# Editing a minibinder against a lytic transglycosylase domain

The target was a lytic transglycosylase domain-containing protein from Burkholderiaceae.

Target sequence: MNRSVLVDRFLATVILSLMPIAGGAVSTEVPRTPDFAHCYSSAAQYHGVNEVVLRAIAIRESTENPSAVNINSNGSKDVGVMQINSINLEELGIYGISEKHLWDACNNIYVGAWILRKHIDHSGNTWKAVGRYKSKTPSIRDEYAKEIESIVNVLIVTK

Starting binder: DLDELVDEAVRIFAQLYLEVKDSLSDEEASALIDDFAKFVQAMKDGNSDFDLESWTESDNPASAKVFKKLFKRLKSRGGSSLFDDDDD

Structure prediction before any mutation:
Amino acid sequence: MNRSVLVDRFLATVILSLMPIAGGAVSTEVPRTPDFAHCYSSAAQYHGVNEVVLRAIAIRESTENPSAVNINSNGSKDVGVMQINSINLEELGIYGISEKHLWDACNNIYVGAWILRKHIDHSGNTWKAVGRYKSKTPSIRDEYAKEIESIVNVLIVTK
Amino acid sequence: DLDELVDEAVRIFAQLYLEVKDSLSDEEASALIDDFAKFVQAMKDGNSDFDLESWTESDNPASAKVFKKLFKRLKSRGGSSLFDDDDD
Repeated sequence: MNRSVLVDRFLATVILSLMPIAGGAVSTEVPRTPDFAHCYSSAAQYHGVNEVVLRAIAIRESTENPSAVNINSNGSKDVGVMQINSINLEELGIYGISEKHLWDACNNIYVGAWILRKHIDHSGNTWKAVGRYKSKTPSIRDEYAKEIESIVNVLIVTK
Repeated sequence: DLDELVDEAVRIFAQLYLEVKDSLSDEEASALIDDFAKFVQAMKDGNSDFDLESWTESDNPASAKVFKKLFKRLKSRGGSSLFDDDDD
């Protein structure tokens, strides 16, 4: 994926997420329903990935929790709805995106879609690319892909 | 809000399904998903009270276990008056 396309996509992501909700820092009640469900469709359209797969990944990774964080054994951490690994922060920083932006659910989903698109560009639009979201290791990759496919089936049959 | 409740149920079920799927045959796993789809449809169809016992008393043991866990997690997340008990 060339740099000019990535810059345009990530600038749009940051602007979109900042414009609708100027500051979620106000001491408001914790919402019972995530108000970011619309971001799966827009991120999927923007990055050319499947919307239902994005949501399935979000459910698998964090149960759609924007505040989720997990520390990996190598010291990196996974942040937010899509569990964006901190190893991506160096590349994201080139585009002005830092860790603080990943706590916003919509920014997080757009970055997750970007990561999925990179795997699709590498491996084709297949379940293998979905599995690579988790790991390049074939056994882990393939098990993850089966897990995501299962969640996709749940999402489809409960529509 | 019904859409919110359905979304929360789907999120919780997906996690519970992943926890149990390796212990289920393909037929058992398919039946479990089918039972959950019926439950979601029942939620969408009515304003009637959920008869939680009917779903946790399913003839399918995997479904009964999963619905028990699902309702427990929905109760704790929602703080709903439907599930409120006097703890004292």

Every structure and outcome here was predicted by computation rather than measured in an assay.

## Round 1

Introduced into the starting binder, Lys44Ala/Glu57Ser/Gly78Lys impaired predicted binding and was dropped. Lys44, on the binder's second helix, had hydrogen-bonded to the backbone of target Thr158, which alanine's methyl group cannot do. That loss was a plausible cause, although the pose shifted and the other edits, both away from the interface, could have contributed.

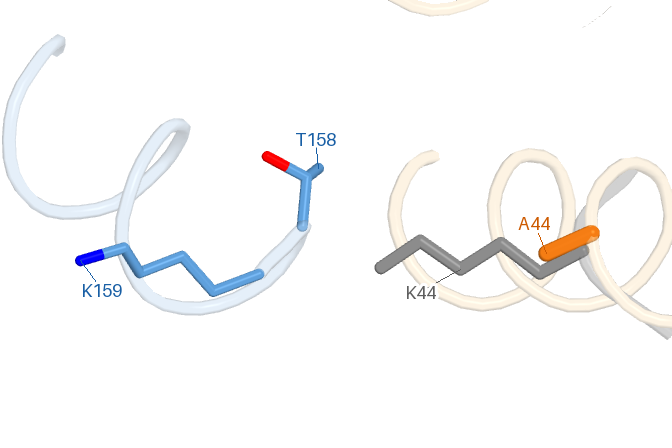
Lys44Ala near target Thr158 and Lys159, with the old side chain gray, the new one orange and target residues blue. Each close-up shows one of several predicted models, with close polar atoms joined by dashes; the text follows the consensus of the predictions, so the two can differ.

## Round 2

According to the model, Lys21Tyr likely diminished binding greatly, and it was discarded. Lys21, on the binder's first helix, had made no lasting target contact, yet the variant could not be placed with confidence. The original contacts did not explain this, though a rigid ring may fit less easily than a flexible chain.

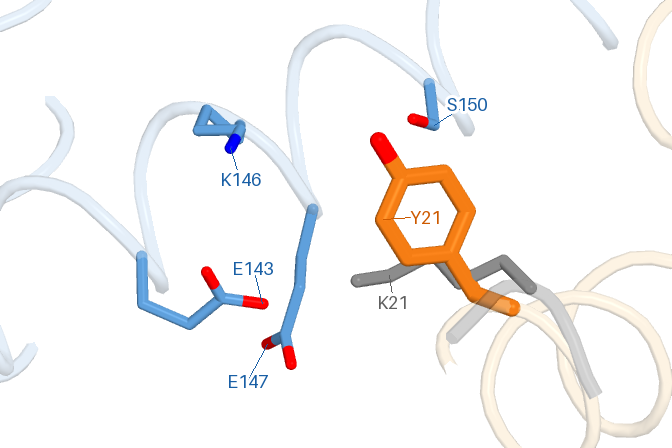
Lys21Tyr laid onto the earlier pose, near target Glu143, Lys146, Glu147 and Ser150.

## Round 3

With Glu4Tyr/Arg11Lys/Lys21Arg, predicted engagement was comparable to the running best, which stayed in place. In a shifted pose, binder Lys11 preserved the salt bridge to target Glu64, suggesting that either positive side chain could serve. Binder Tyr4 lay against target Pro31 and Arg32 instead of Arg32 and Thr33, while position 21 remained out of steady contact.

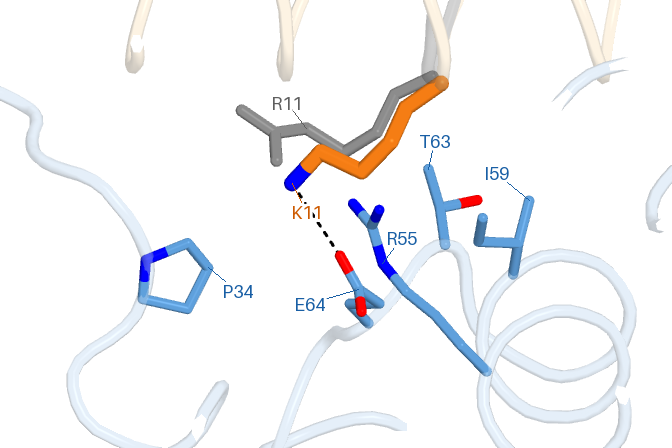
Arg11Lys near target Arg55, Ile59, Thr63 and Glu64, with the old binder laid onto the new pose.

## Round 4

Adding Ile33Leu made predicted binding much tighter, and this became the running best. On the binder's second helix, isoleucine had rested against target Val157, whereas leucine met Val154. Binder Tyr17 gained contact with Val154 too. Leucine is similarly hydrophobic but branches farther from the backbone, a shape that probably let both helices close around this valine.

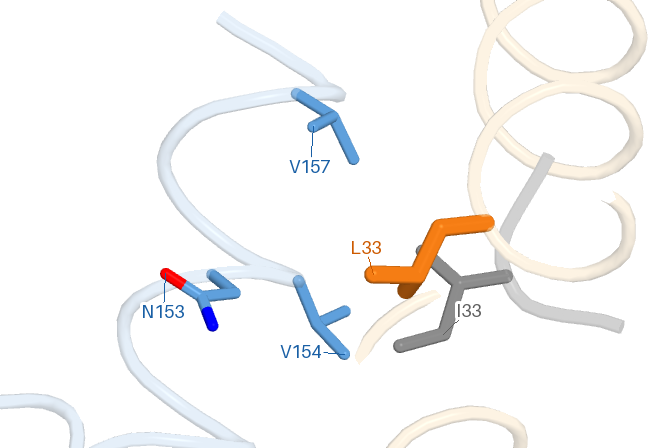
Ile33Leu beside target Asn153, Val154 and Val157.

## Round 5

Introducing Asp3Ala/Glu4Ala/Phe83Leu had essentially no effect on modelled binding, and the edits were not kept. The pose moved, but binder Ala4 touched target Arg32 as glutamate had, suggesting that this contact needed no negative charge. Binder positions 3 and 83 had no stable target partners before or after.

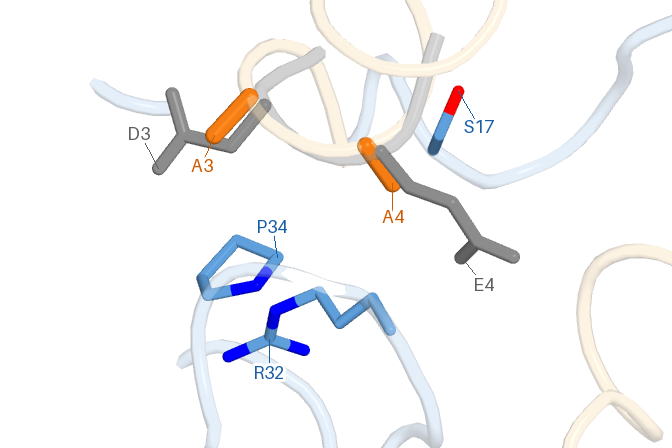
Glu4Ala/Asp3Ala near target Ser17, Arg32 and Pro34, with the old binder laid onto the new pose.

## Round 6

By the model's account, Glu4Ala/Val10Ile/Asp35Asn likely left binding about the same, so the running best stood. Despite a change in pose, binder position 10 still leaned on target Thr158 and position 4 on Arg32. Isoleucine's extra carbon apparently fitted without adding much. Binder position 35 stayed clear of the target.

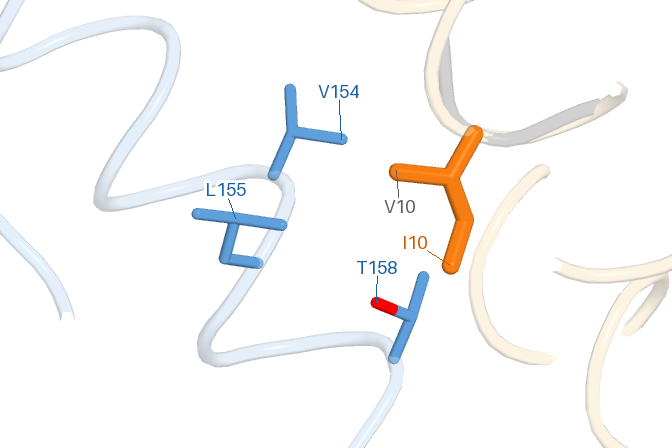
Val10Ile near target Val154, Leu155 and Thr158, with the old binder laid onto the new pose.

## Round 7

Predicted engagement fell far below the running best with Asp1Leu/Lys21His/Val40Ala, which was set aside. No reliable pose emerged. In the running best, binder Lys21 now touched target Ser150, Val40 sat against Thr158, and Asp1 had no steady partner. A ring at position 21 or lost bulk at 40 could have been responsible, but these effects could not be separated.

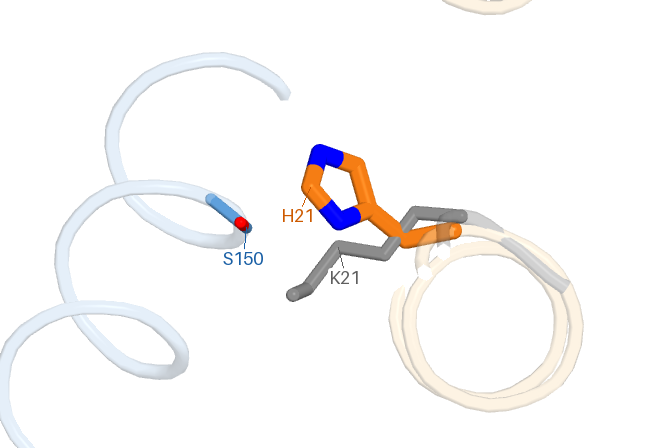
Lys21His laid onto the earlier pose, beside target Ser150.

## Round 8

Adding Leu18Asn/Ala37Glu/Lys44Leu was expected to make binding much weaker, and it was rejected. The model found no convincing arrangement. Binder Leu18 had nestled against target Glu147 and Ile151, Ala37 against Val157, and Lys44 had bonded to the Thr158 backbone. The edits put polar groups at hydrophobic contacts and removed a hydrogen-bond donor, any of which might have hurt.

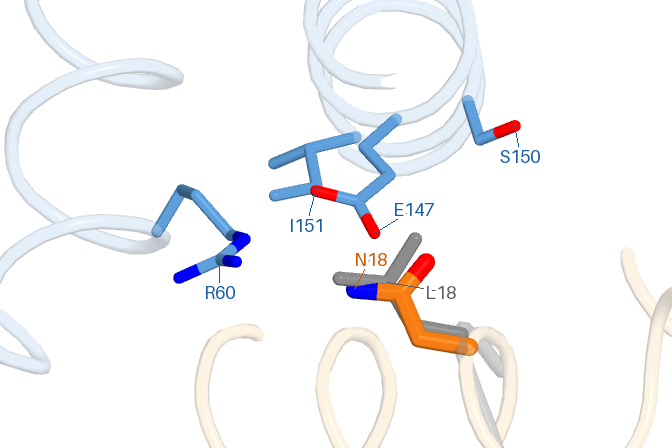
Leu18Asn laid onto the earlier pose, near target Arg60, Glu147, Ser150 and Ile151.

## Round 9

On its own, Leu18Tyr severely impaired predicted binding and was not retained. The contacts of binder Leu18 with target Glu147 and Ile151 gave way to an uncertain pose. Tyrosine is larger and asparagine smaller, and both carry polar groups, so this site seemed to favor leucine's shape and nonpolar surface. Only the tyrosine was tested alone.

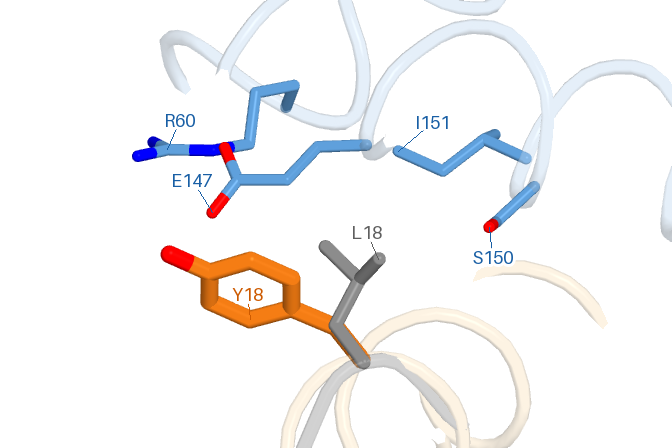
Leu18Tyr laid onto the earlier pose, near target Arg60, Glu147, Ser150 and Ile151.

## Round 10

The model indicated that Asp1Ser/Ala37Gly/Asp87Glu likely enhanced binding, and all these edits were carried forward. Binder Gly37 only grazed target Val157, where alanine had rested, while Leu33 gained contact with target Asn153. Removing a methyl group may have let the second helix settle differently. Binder positions 1 and 87 made no steady contacts, but their contribution could not be excluded.

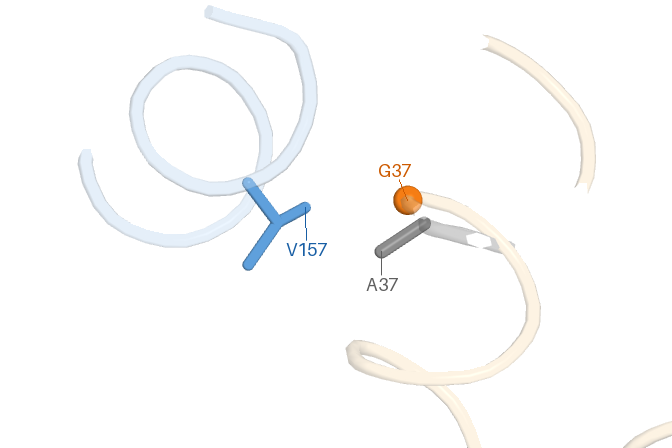
Ala37Gly beside target Val157.

## Round 11

Glu4Ala alone gave predicted engagement on a par with the new running best and was not adopted. Binder Glu4 had only brushed target Arg32, whereas alanine settled against Arg32 and Thr33 in a shifted pose. Closer contact with this loop apparently counted for little.

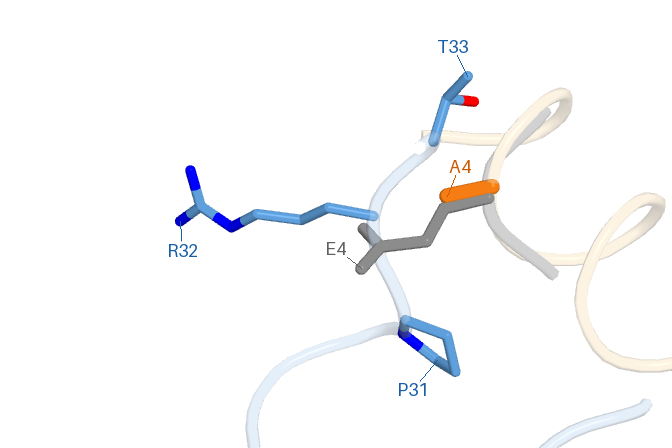
Glu4Ala near target Pro31, Arg32 and Thr33, with the old binder laid onto the new pose.

## Round 12

Adding Glu4Asp made little difference to expected binding, so glutamate stayed. The pose shifted, and the shorter acid skimmed target Pro31, Arg32 and Thr33. Like glutamate, it formed no salt bridge with Arg32, despite their opposite charges.

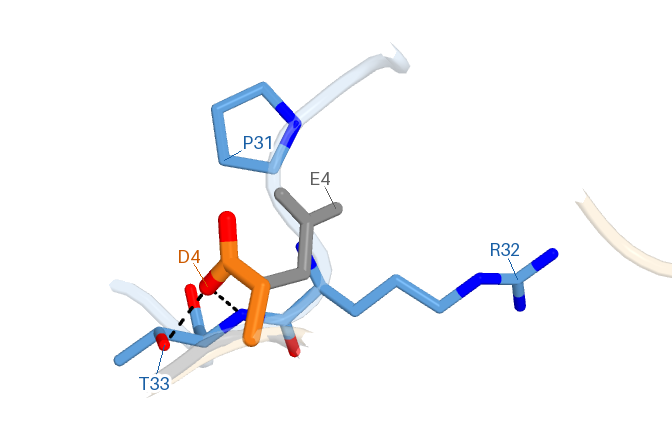
Glu4Asp near target Pro31, Arg32 and Thr33, with the old binder laid onto the new pose.

## Round 13

When introduced, Glu4Met/Arg11Gln/Val40Tyr impaired modelled binding and was abandoned. Neutral binder Gln11 replaced the salt bridge to target Glu64 with a hydrogen bond, and Met4 had no lasting contact. Binder Tyr40 still touched target Thr158, but Ile-free helix position Val10 lost its contact with that residue, as did Lys44, and binder Asp7 lost its salt bridge to target Arg55. Lost charge pairing or crowding by tyrosine could each have contributed.

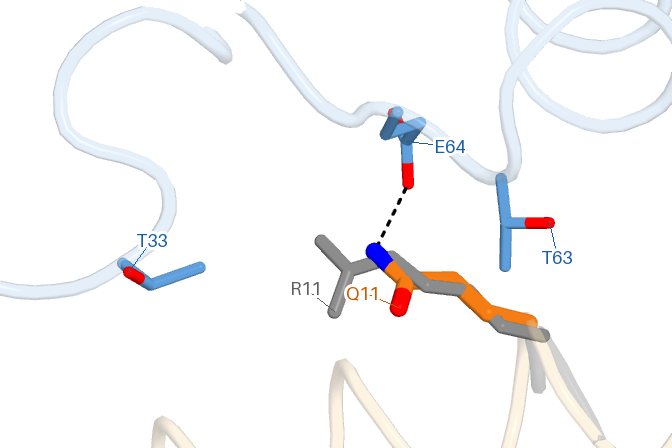
Arg11Gln near target Thr33, Thr63 and Glu64.

## Round 14

Judging from the model, Glu4Val likely had no real effect on binding, and the running best remained. The pose changed and binder Val4 made fuller contact with target Arg32, again suggesting that this position mattered little.

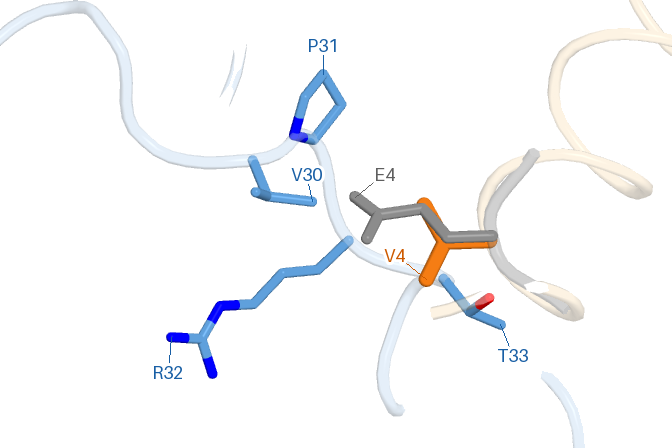
Glu4Val near target Val30, Pro31, Arg32 and Thr33, with the old binder laid onto the new pose.

## Round 15

Val10Ile/Gln15Tyr/Met43Leu improved predicted engagement over the running best and was kept. Binder Gln15 had by then lost its original hydrogen bond to the backbone of target Ile59. In a shifted pose, Tyr15 bonded to the backbones of Ile59 and Arg60 and lay against Thr63. Binder Ile10 maintained the contact with target Thr158, and position 43 stayed off the interface. Tyrosine's reach and hydroxyl made it the likeliest contributor, although it was never tested alone.

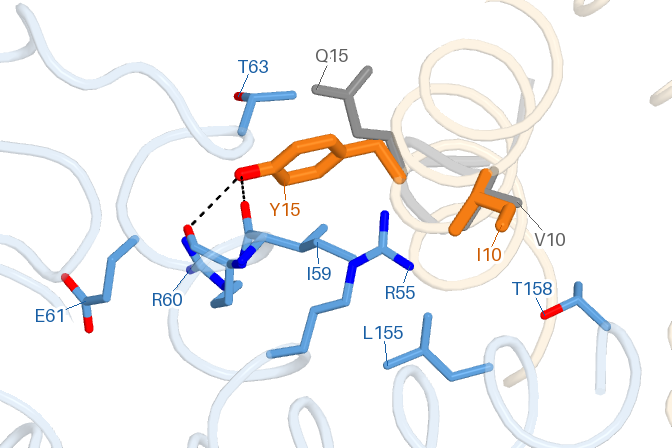
Val10Ile/Gln15Tyr near target Ile59, Arg60, Thr63, Leu155 and Thr158.

## The final design

The best design overall carried Asp1Ser/Val10Ile/Gln15Tyr/Ile33Leu/Ala37Gly/Met43Leu/Asp87Glu. It was predicted to bind far better than the start, with a confidently modelled interface.

Final binder: SLDELVDEAIRIFAYLYLEVKDSLSDEEASALLDDFGKFVQALKDGNSDFDLESWTESDNPASAKVFKKLFKRLKSRGGSSLFDDDED

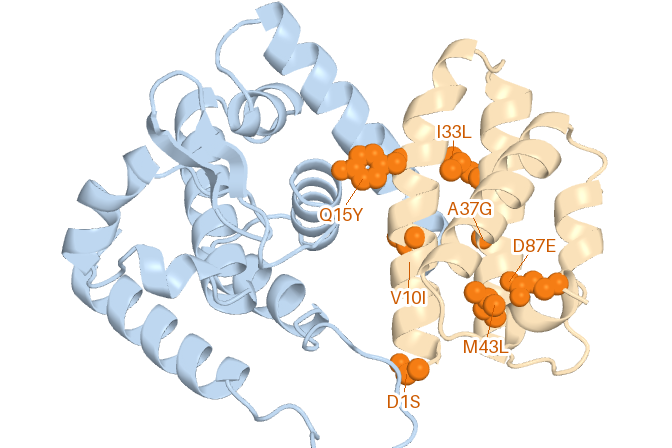
The final complex, with the target pale blue, the binder pale orange and side chains that differ from the start as orange spheres.

## What this target wants from a binder

The predictions favored well-fitted, largely hydrophobic side chains along the target helix from Glu147 to Thr158. Binder Phe13, Tyr17, Leu33 and Phe36 gathered around target Val154, with leucine at 33 the clearest single gain. Binder Ala14 and Leu18 covered target Ile151, while Ile10 (or valine) and Val40 met Thr158. A very small residue appeared to suit binder position 37.

Among polar contacts, the predictions favored a positive side chain at binder position 11 for target Glu64 and a donor such as Lys44 for the Thr158 backbone. They also favored Tyr15 reaching the backbone of target Ile59 and Arg60, and Asp7 paired with target Arg55. Much of this evidence came from combined edits, and Asp7 was never varied. Binder position 4 tolerated varied side chains without predicted gain.

The clearest edits to avoid were tyrosine at binder position 18 or 21. Less certainly, the predictions argued against asparagine at 18, histidine at 21, glutamate at 37, resizing Val40, and removing the charge at 11 or the donor at 44.